Side-chain substitutions in a minibinder against pimeloyl-ACP methyl ester carboxylesterase

The target was pimeloyl-ACP methyl ester carboxylesterase: MRSATLAVDGATLYYEIRGHGPLLLLIPGGGGDASHADPLADALASHFTVVAYDVRGYSRSTLHSGRPEPQHVAVQAEDAARLITHLSPHAPAYVVGGSNGAIVGLDLLARRPHLVHTLLAHEPPCFAILPDAPTHHAWIERVYQLLLDQGPAAAGAEFLAGIGEAMDPSPAPAQRTARDTETWARLAANGPIMMRYELREFTSYQPDLAALAAVSDRLILAAGHGTGSLLPARPAAALAERLGLPLRRLPGKHNGPRAHAPAFAARLIDLFTDRSPRPAVAAPPPPAPHCPPPAHPRGR

The starting design was a 69-residue minibinder: SISEILAYALFVFFFYFNVDDEELSEILRRLIKAYRKGDHHKIERILKGLTPDQRDEIKEIAGYYHDLT

Predicted complex (target, then binder):
């Protein structure tokens, strides 16, 4: 395993690489980071060159402004595109996103489909597409207001009360390492940023259904077998219905990618190796010579 | 306060790590619930009933968060 950084517009992204084979990008869920992905990344490294990264403004990925900023799905999707272009310039990448990382993955696929061989989007919390969206937006607004009024403990307790049934126990480590302790510290610092600057934006995201339908052969929608019909599985089920795609049931619940990483990875390997390789990503053509338009601001 | 530090550490534990220790997990869920209700007497009663190993684990979780703030 090695680590490196990539300078992008407004941030310097920290990422880790392990394994060999086709590039696979792991997009973290809200407030997660590259080291939090270790169980899944290690399990996938036998078949893929696995890239895990810290999202801009979280953990080791610094914002150039030097202060926390509002998070935007499209900005995080462009970061993922920059990582793929940098690390896989000649072939589209496999992409796996869980939770908010699945939302980023959906937006990436919609905007830059030629960069994505296949996306697996696991339990994207885009509650805005649900018929009872106002109920869930009210919950997320309570989390935000508690954060401002009472601090991260009150906000975290409110958030956990709404999602806790969708979380599985993870295997206990035999021994806590220095890497584990450092990851804990970073994720604890990420929580208030996620609740203040990301959660309302991301849960209000509207997937571009027309764009996704045009490339639906590149999309796998997934939910935990153990999640059943709990809220975190409902947007994936709704998307699958609207797009005419199957909903894949994978090991565990909302945190199945971490809590059941070996079994989850085995299913990913099966799902991804059933697909044909896609052509290498072509460089964009140079801009054509431009004749000045007669005072038409929208151009061509 | 120690109650705020503990409750946030428990959120981080459950949301990101959720270690497979069913007895400890149930204790931590009850602590978070008591914190949401402002039930400081219940929090103290739960903490008093911990085994030494459970107490040490909870202190490590809470102490690590405290060191960050």
């Amino acid at each position: 395993m090695r680590s490196a950084t990539l300078a992008v517009d407004g941030a310097t992204l920290y990422y880790e690489i392990r394994g060999h084979g086709p590039l696979l990008l792991l997009i973290p869920g809200g407030g997660g980071d590259a080291s939090h992905a270790d169980p899944l990344a290690d399990a996938l490294a036998s078949h893929f060159t696995v890239v895990a990264y810290d999202v801009r403004g979280y953990s080791r990925s610094t914002l150039h402004s030097g202060r926390p900023e509002p998070q935007h799905v499209a900005v995080q999707a462009e970061d993922a595109a920059r990582l793929i272009t940098h690390l896989s310039p000649h072939a589209p990448a496999y992409v796996v996103g869980g939770s908010n990382g699945a939302i980023v993955g959906l937006d990436l696929l919609a905007r830059r489909p030629h960069l994505v061989h296949t996306l697996l989007a696991h339990e994207p919390p885009c509650f805005a597409i649900l018929p009872d969206a106002p109920t869930h937006h009210a919950w997320i607004e309570r989390v935000y207001q508690l954060l401002l009024d009472q601090g991260p403990a009150a906000a975290g307790a409110e958030f956990l009360a709404g999602i806790g049934e969708a979380m599985d126990p993870s295997p206990a480590p035999a021994q806590r390492t220095a890497r584990d302790t450092e990851t804990w510290a970073r994720l604890a610092a990420n929580g208030p940023i996620m609740m203040r600057y990301e959660l309302r934006e991301f849960t209000s995201y509207q997937p571009d259904l027309a764009a996704l339908a045009a490339v639906s052969d590149r999309l796998i929608l997934a939910a935990g077998h153990g999640t059943g019909s709990l809220l975190p599985a409902r947007p994936a089920a709704a998307l699958a219905e609207r797009l005419g795609l199957p909903l894949r049931r994978l090991p565990g619940k909302h945190n199945g990618p971490r809590a059941h990483a070996p079994a989850f990875a085995a299913r990913l390997i099966d799902l991804f190796t059933d697909r044909s390789p896609r052509p290498a990503v072509a460089a964009p053509p140079p801009p054509a010579p431009h004749c000045p338009p007669p005072a038409h601001p929208r151009g061509r | 306060s120690i109650s705020e530090i503990l409750a946030y550490a428990l959120f981080v534990f459950f949301f990101y790590f959720n270690v497979d220790d069913e007895e400890l997990s149930e204790i931590l869920r009850r602590l978070i619930k008591a914190y949401r209700k402002g039930d400081h007497h219940k929090i103290e009663r739960i903490l008093k009933g911990l085994t030494p190993d459970q107490r040490d684990e909870i202190k490590e979780i809470a102490g690590y968060y405290h060191d960050l703030t």

The site combined a largely nonpolar helical surface, including target F159, L160, W184 and L187, with loops around target G30 and S170. The binder's first helix laid Y8, F11, F14, F15, Y16 and F17 across it, while its second and fourth helices formed salt bridges with target E158 and R176. All structures and outcomes described here were computed, not measured. Each step made substitutions in the baseline, the best binder design up to that point.

The first step, D20P, replaced a loop aspartate whose backbone hydrogen-bonded to that of target S170. It was predicted to improve binding and was kept. The proline rested against target A172, and binder V19 took over the bond to S170. Proline restricts the backbone, which may have steadied the loop.

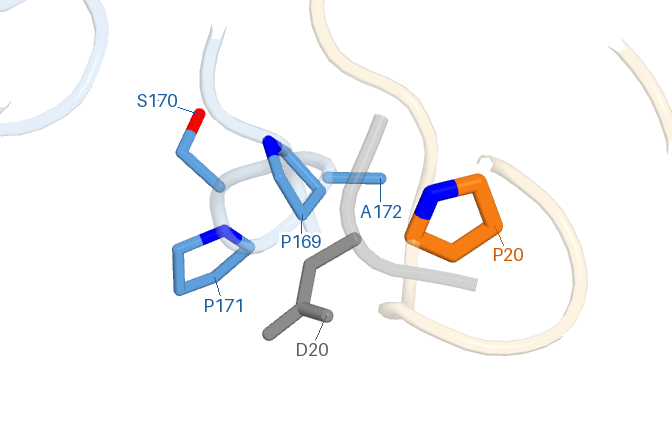
D20P beside target P169, S170, P171 and A172, with the old side chain gray, the new one orange and target residues blue. Each close-up shows one of several predicted models, with close polar atoms joined by dashes; the text counts only contacts that most of the models share.

Step 2, E22L/I61T, changed residues that only grazed target P169 and W184, respectively. The variant underperformed badly in silico and was dropped. No reliable pose emerged to explain why, although threonine may have weakened the fourth helix or its nonpolar packing.

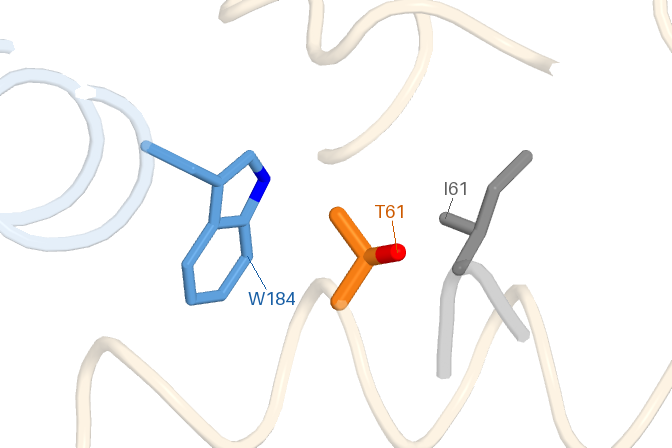
I61T beside target W184.

In step 3, F13R/V19A/S25L, the phenylalanine had lain against target R176, the valine had bonded to the S170 backbone, and the serine had touched P169. A large gain in affinity was predicted, and this became the baseline. Binder R13 packed against target W184 despite the like charge of R176 nearby, A19 brushed S170, and L25 had no lasting contact. Binder F11 and F14 gained contacts, so the first helix may have seated better, but no single substitution could be credited.

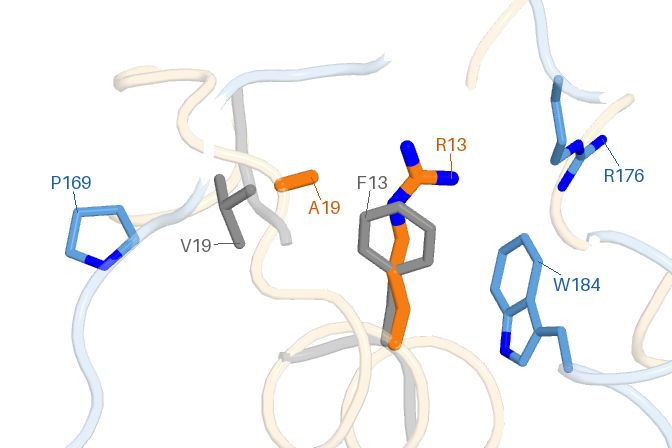
V19A and F13R with target P169, R176 and W184.

Step 4 was Y16T/I32G/Y65W. Binder Y16 had hydrogen-bonded to the target G30 backbone and packed against G31, H36 and L187; I32 had covered target A157, L160 and A161; Y65 had skimmed P152 and A188. The set was expected to reduce affinity sharply and was discarded. The pose was uncertain, but shrinking two well-packed side chains was a plausible cause.

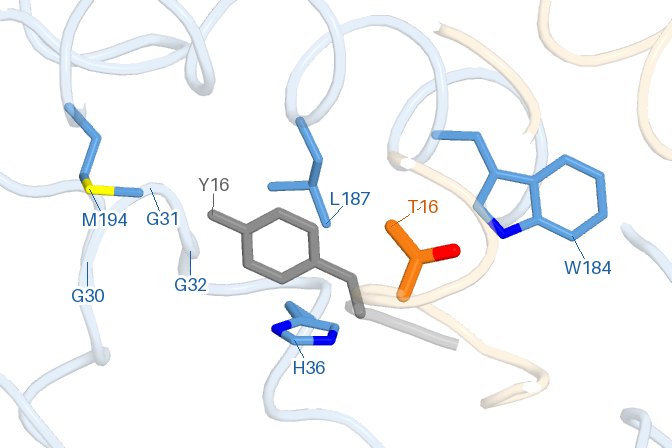
Y16T among target G30, G31, H36 and L187.

Step 5, F15W/N18G, altered a ring lying on target F159, L160, I163 and M167 and an asparagine touching P169 and S170. The pair outperformed the baseline in silico and was carried forward. Binder W15 kept those nonpolar partners, reached target H254 and hydrogen-bonded to the G30 backbone. Tryptophan's larger ring and NH donor probably suited this pocket, though glycine may also have eased the loop. Binder R29 gained a salt bridge with target E165.

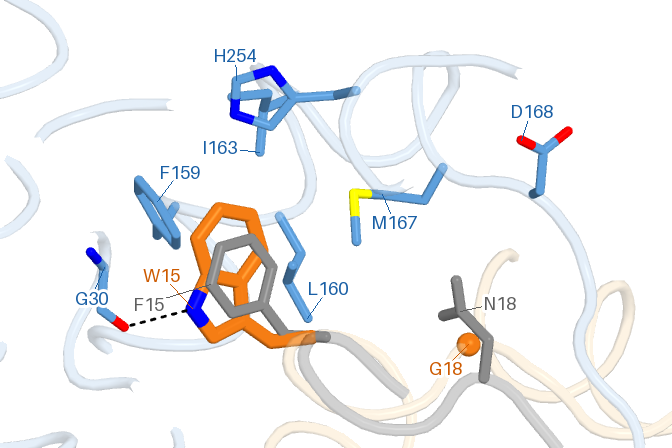
F15W and N18G with target G30, F159, L160, I163, M167 and H254.

Step 6, F17G/G18D/R29L, replaced the ring contacting target H36, W184, L187 and R258, the glycine near D168 and S170, and the arginine paired with E165. Predicted binding fell steeply, so the baseline stood. Binder D18 paired with target R176 and met W184, while G17 made a backbone bond to S170. These apparently could not repay the lost ring packing and E165 bridge.

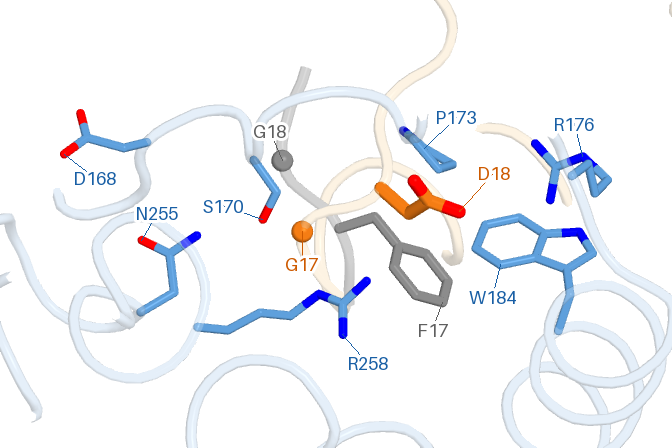
F17G and G18D near target S170, R176, W184 and R258.

Step 7 made only F14I, at a ring resting on target L160, G164 and M167. It was predicted to impair binding and was not kept. Isoleucine still reached L160 and M167 but missed G164, and neighbouring contacts shifted, suggesting that shape mattered as well as hydrophobicity.

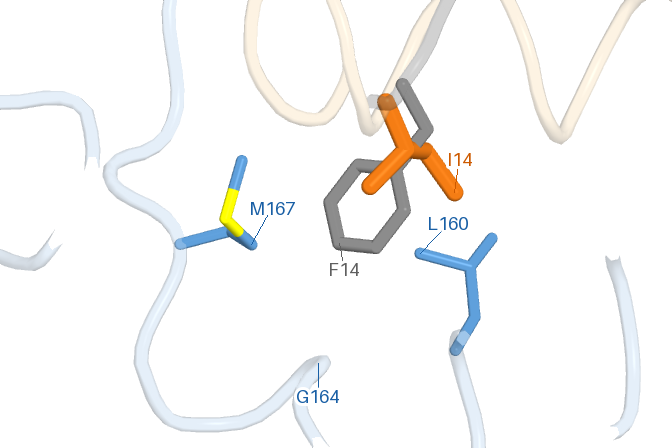
F14I against target L160, G164 and M167.

In step 8, E4P/G18D/A19V, binder E4 had lightly touched target Q150 and A153, G18 had grazed D168 and S170, and A19 had shared a backbone bond with S170. The variant underperformed in silico and was set aside. V19 kept that bond and D18 formed a salt bridge with target R258, but binder Y8 and F11 lost some packing, which perhaps outweighed the gain.

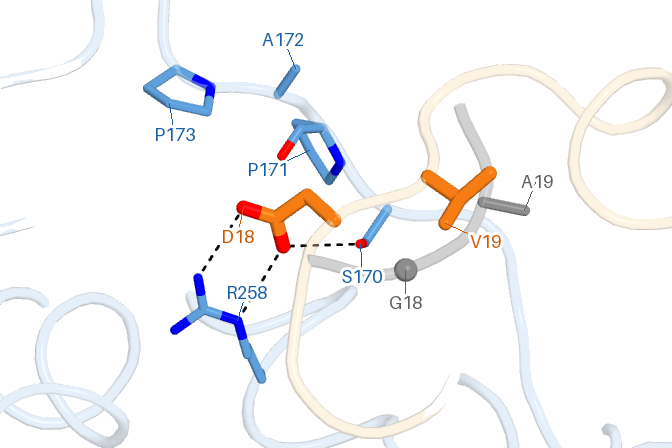
G18D and A19V near target S170, P171, A172 and R258, with the old binder laid onto the new pose.

Step 9, F17G/G18D, again changed the ring on target W184 and the adjacent glycine, now leaving binder R29 intact. It was expected to reduce affinity and was rejected. G17 bonded to target S170 and D18 touched A172, leaving the ring's packing unreplaced. The milder loss than in step 6 suggested that R29 was useful, although its salt bridge disappeared here too.

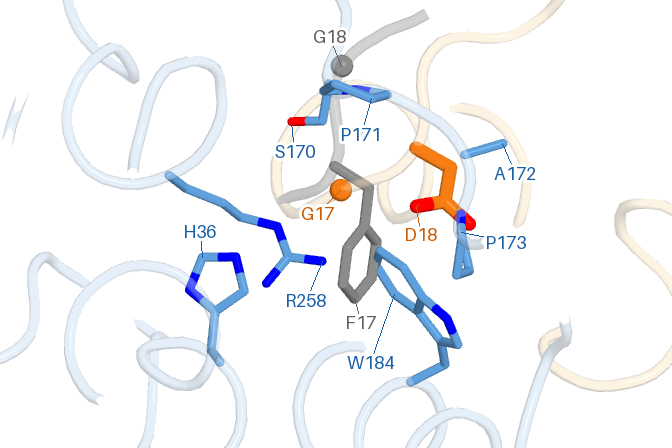
F17G and G18D with target H36, S170, A172, W184 and R258.

Step 10 combined F14I/G18D, at the ring over target G164 and the glycine beside S170. The predicted loss of binding was large, and neither substitution was retained. D18 engaged target S170 and R258, while binder Y16 lost its bond to target G31. Since F14I alone had cost less, the aspartate appeared to add a penalty.

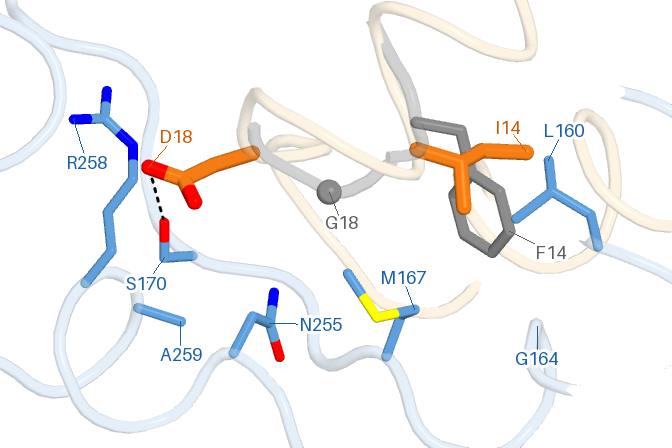
G18D and F14I with target L160, G164, M167, S170 and R258.

Step 11, G18D/I27V/Y64E, involved the same glycine, an isoleucine without a regular target partner, and a tyrosine lying on target A185. It fell far short of the baseline in silico and was dropped. D18 touched target P173 and E64 paired with R176, but the binder shifted and its Y8 lost a hydrogen bond to target A188. The new position probably fitted the first helix less well.

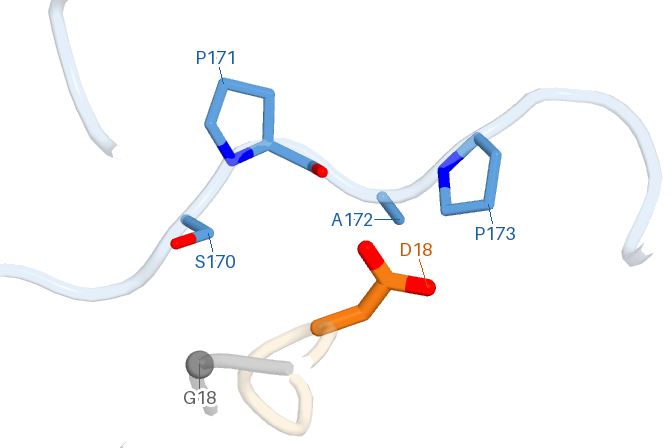
G18D near target S170 and P173, with the old binder superimposed on the new pose.

Step 12 isolated E4P, at the glutamate bordering target Q150 and A153. Modelled affinity declined, so the glutamate stayed. Proline only brushed A153, and binder F11 lost contact with target A153 and A157. Lacking a backbone NH, proline may have disturbed the start of the helix.

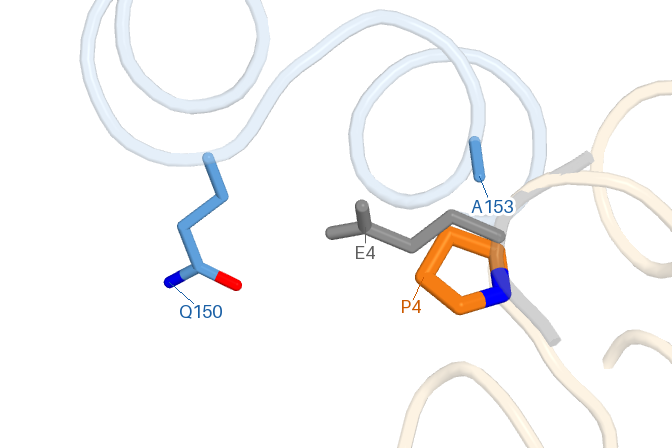
E4P beside target Q150 and A153.

Step 13, G18D/R29L/Y64E, replaced residues that had met target S170, E165 and A185, respectively. It was predicted to impair binding severely and was discarded. D18 bonded to target S170 and R258, E64 lay against W184, and L29 made no stable contact. The altered loop and the lost E165 bridge could both have contributed.

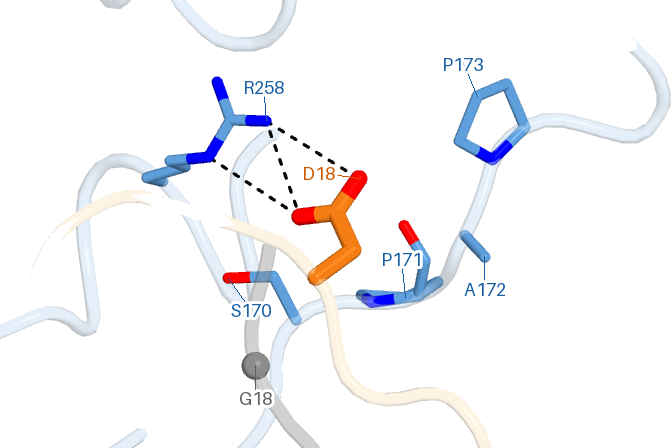
G18D near target S170 and R258, with the old binder overlaid on the new pose.

In step 14, E4W/F14D/Y65W, binder E4 and Y65 had been marginal contacts, whereas F14 had covered target L160, G164 and M167. The variant greatly underperformed in silico, leaving the baseline in place. W4 and W65 reached target P152 and A188, but D14 scarcely touched its patch. A short, charged side chain on that nonpolar surface was a likely liability.

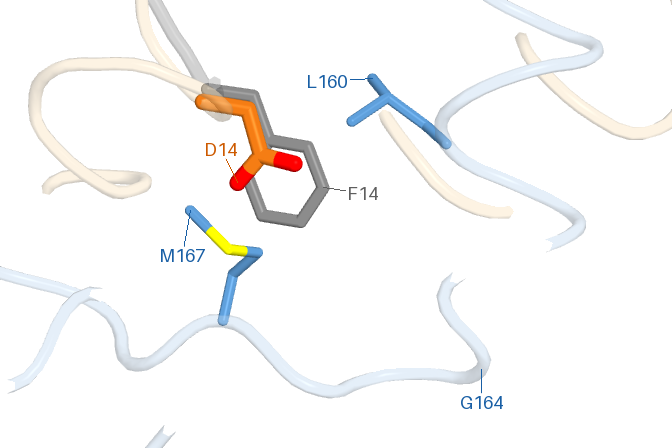
F14D beside target L160, G164 and M167.

Step 15, F14H/F17H/Y35A, changed the rings on target L160 and W184, along with a tyrosine spanning target A153, A154 and A157. Affinity was expected to drop substantially, and the set was rejected. H14 kept its partners and added a hydrogen bond to target G164, but H17 retained only W184 and A35 lost contact. Reduced nonpolar packing seemed the likeliest explanation.

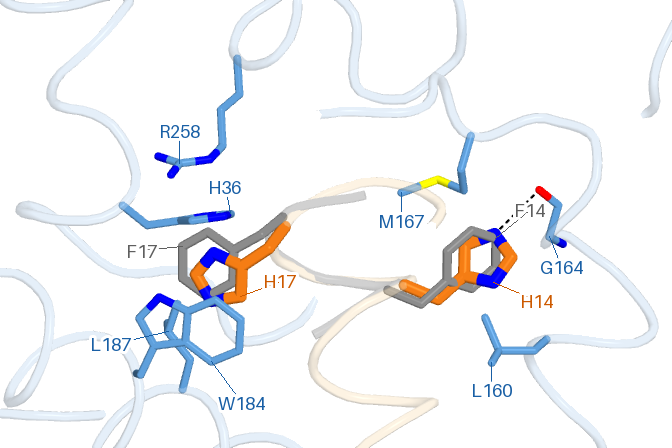
F17H and F14H with target H36, L160, G164, M167, W184 and L187.

Step 16 tested Y64E alone, at the tyrosine on target A185. Predicted binding was essentially unchanged, and the baseline was retained. Glutamate also rested on A185, suggesting that this ring was dispensable and that the losses in steps 11 and 13 arose mainly from the accompanying substitutions.

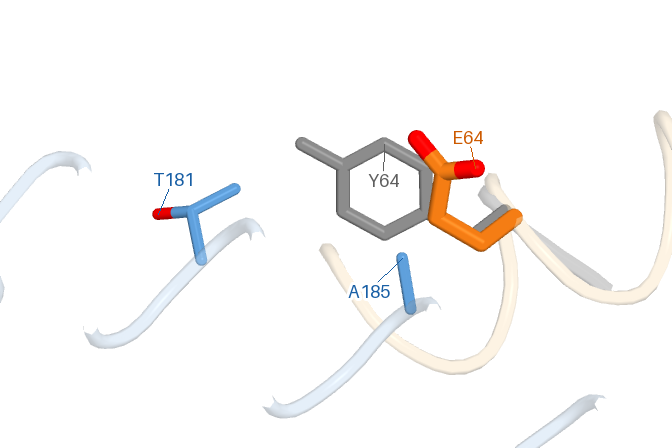
Y64E beside target T181 and A185.

Step 17, G18D/A19V, altered the glycine skimming target S170 and the alanine bonded to its backbone. The pair underperformed by a wide margin in silico and was not adopted. V19 kept the bond and D18 paired with target R258, but binder Y16 lost its bond to target G30 and F11 lost some packing, possibly through loop strain. The contacts did not explain why adding E4P, unfavorable alone, had softened the loss in step 8.

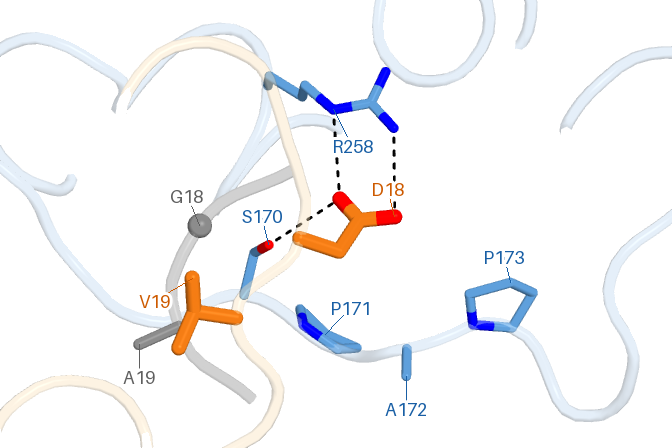
G18D and A19V near target S170 and R258, with the old binder placed on the new pose.

The best design came from step 5, carried F13R/F15W/N18G/V19A/D20P/S25L, and far outperformed the start in silico, with a confidently modelled interface: SISEILAYALFVRFWYFGAPDEELLEILRRLIKAYRKGDHHKIERILKGLTPDQRDEIKEIAGYYHDLT

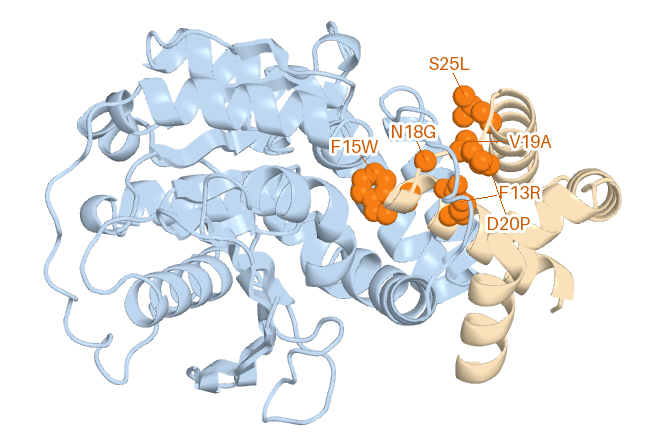
The final complex, with the target pale blue, the binder pale orange and side chains that differ from the start as orange spheres.

Against this target, the predictions favored an aromatic face on the binder's first helix: phenylalanine at 14 and 17 for nonpolar packing, and tryptophan at 15 and tyrosine at 16 to combine packing with hydrogen bonds to the target G30 backbone. Binder Y8, F11, I32 and Y35 extended that surface, though none was varied alone. The favored loop had glycine at 18, alanine at 19 and proline at 20, with its backbone bonded to target S170. At the edges, binder R29 and R36 met target E165 and E158, and binder E57 and E60 met target R176, while position 64 tolerated glutamate.

The predictions disfavored smaller or polar replacements for the central rings, proline at 4, and the E22L/I61T pair. Aspartate at 18 was never tried alone, but every variant carrying it underperformed in silico, even when it formed a salt bridge. Preserving the fit of the aromatic helix appeared to matter more than adding contacts around it.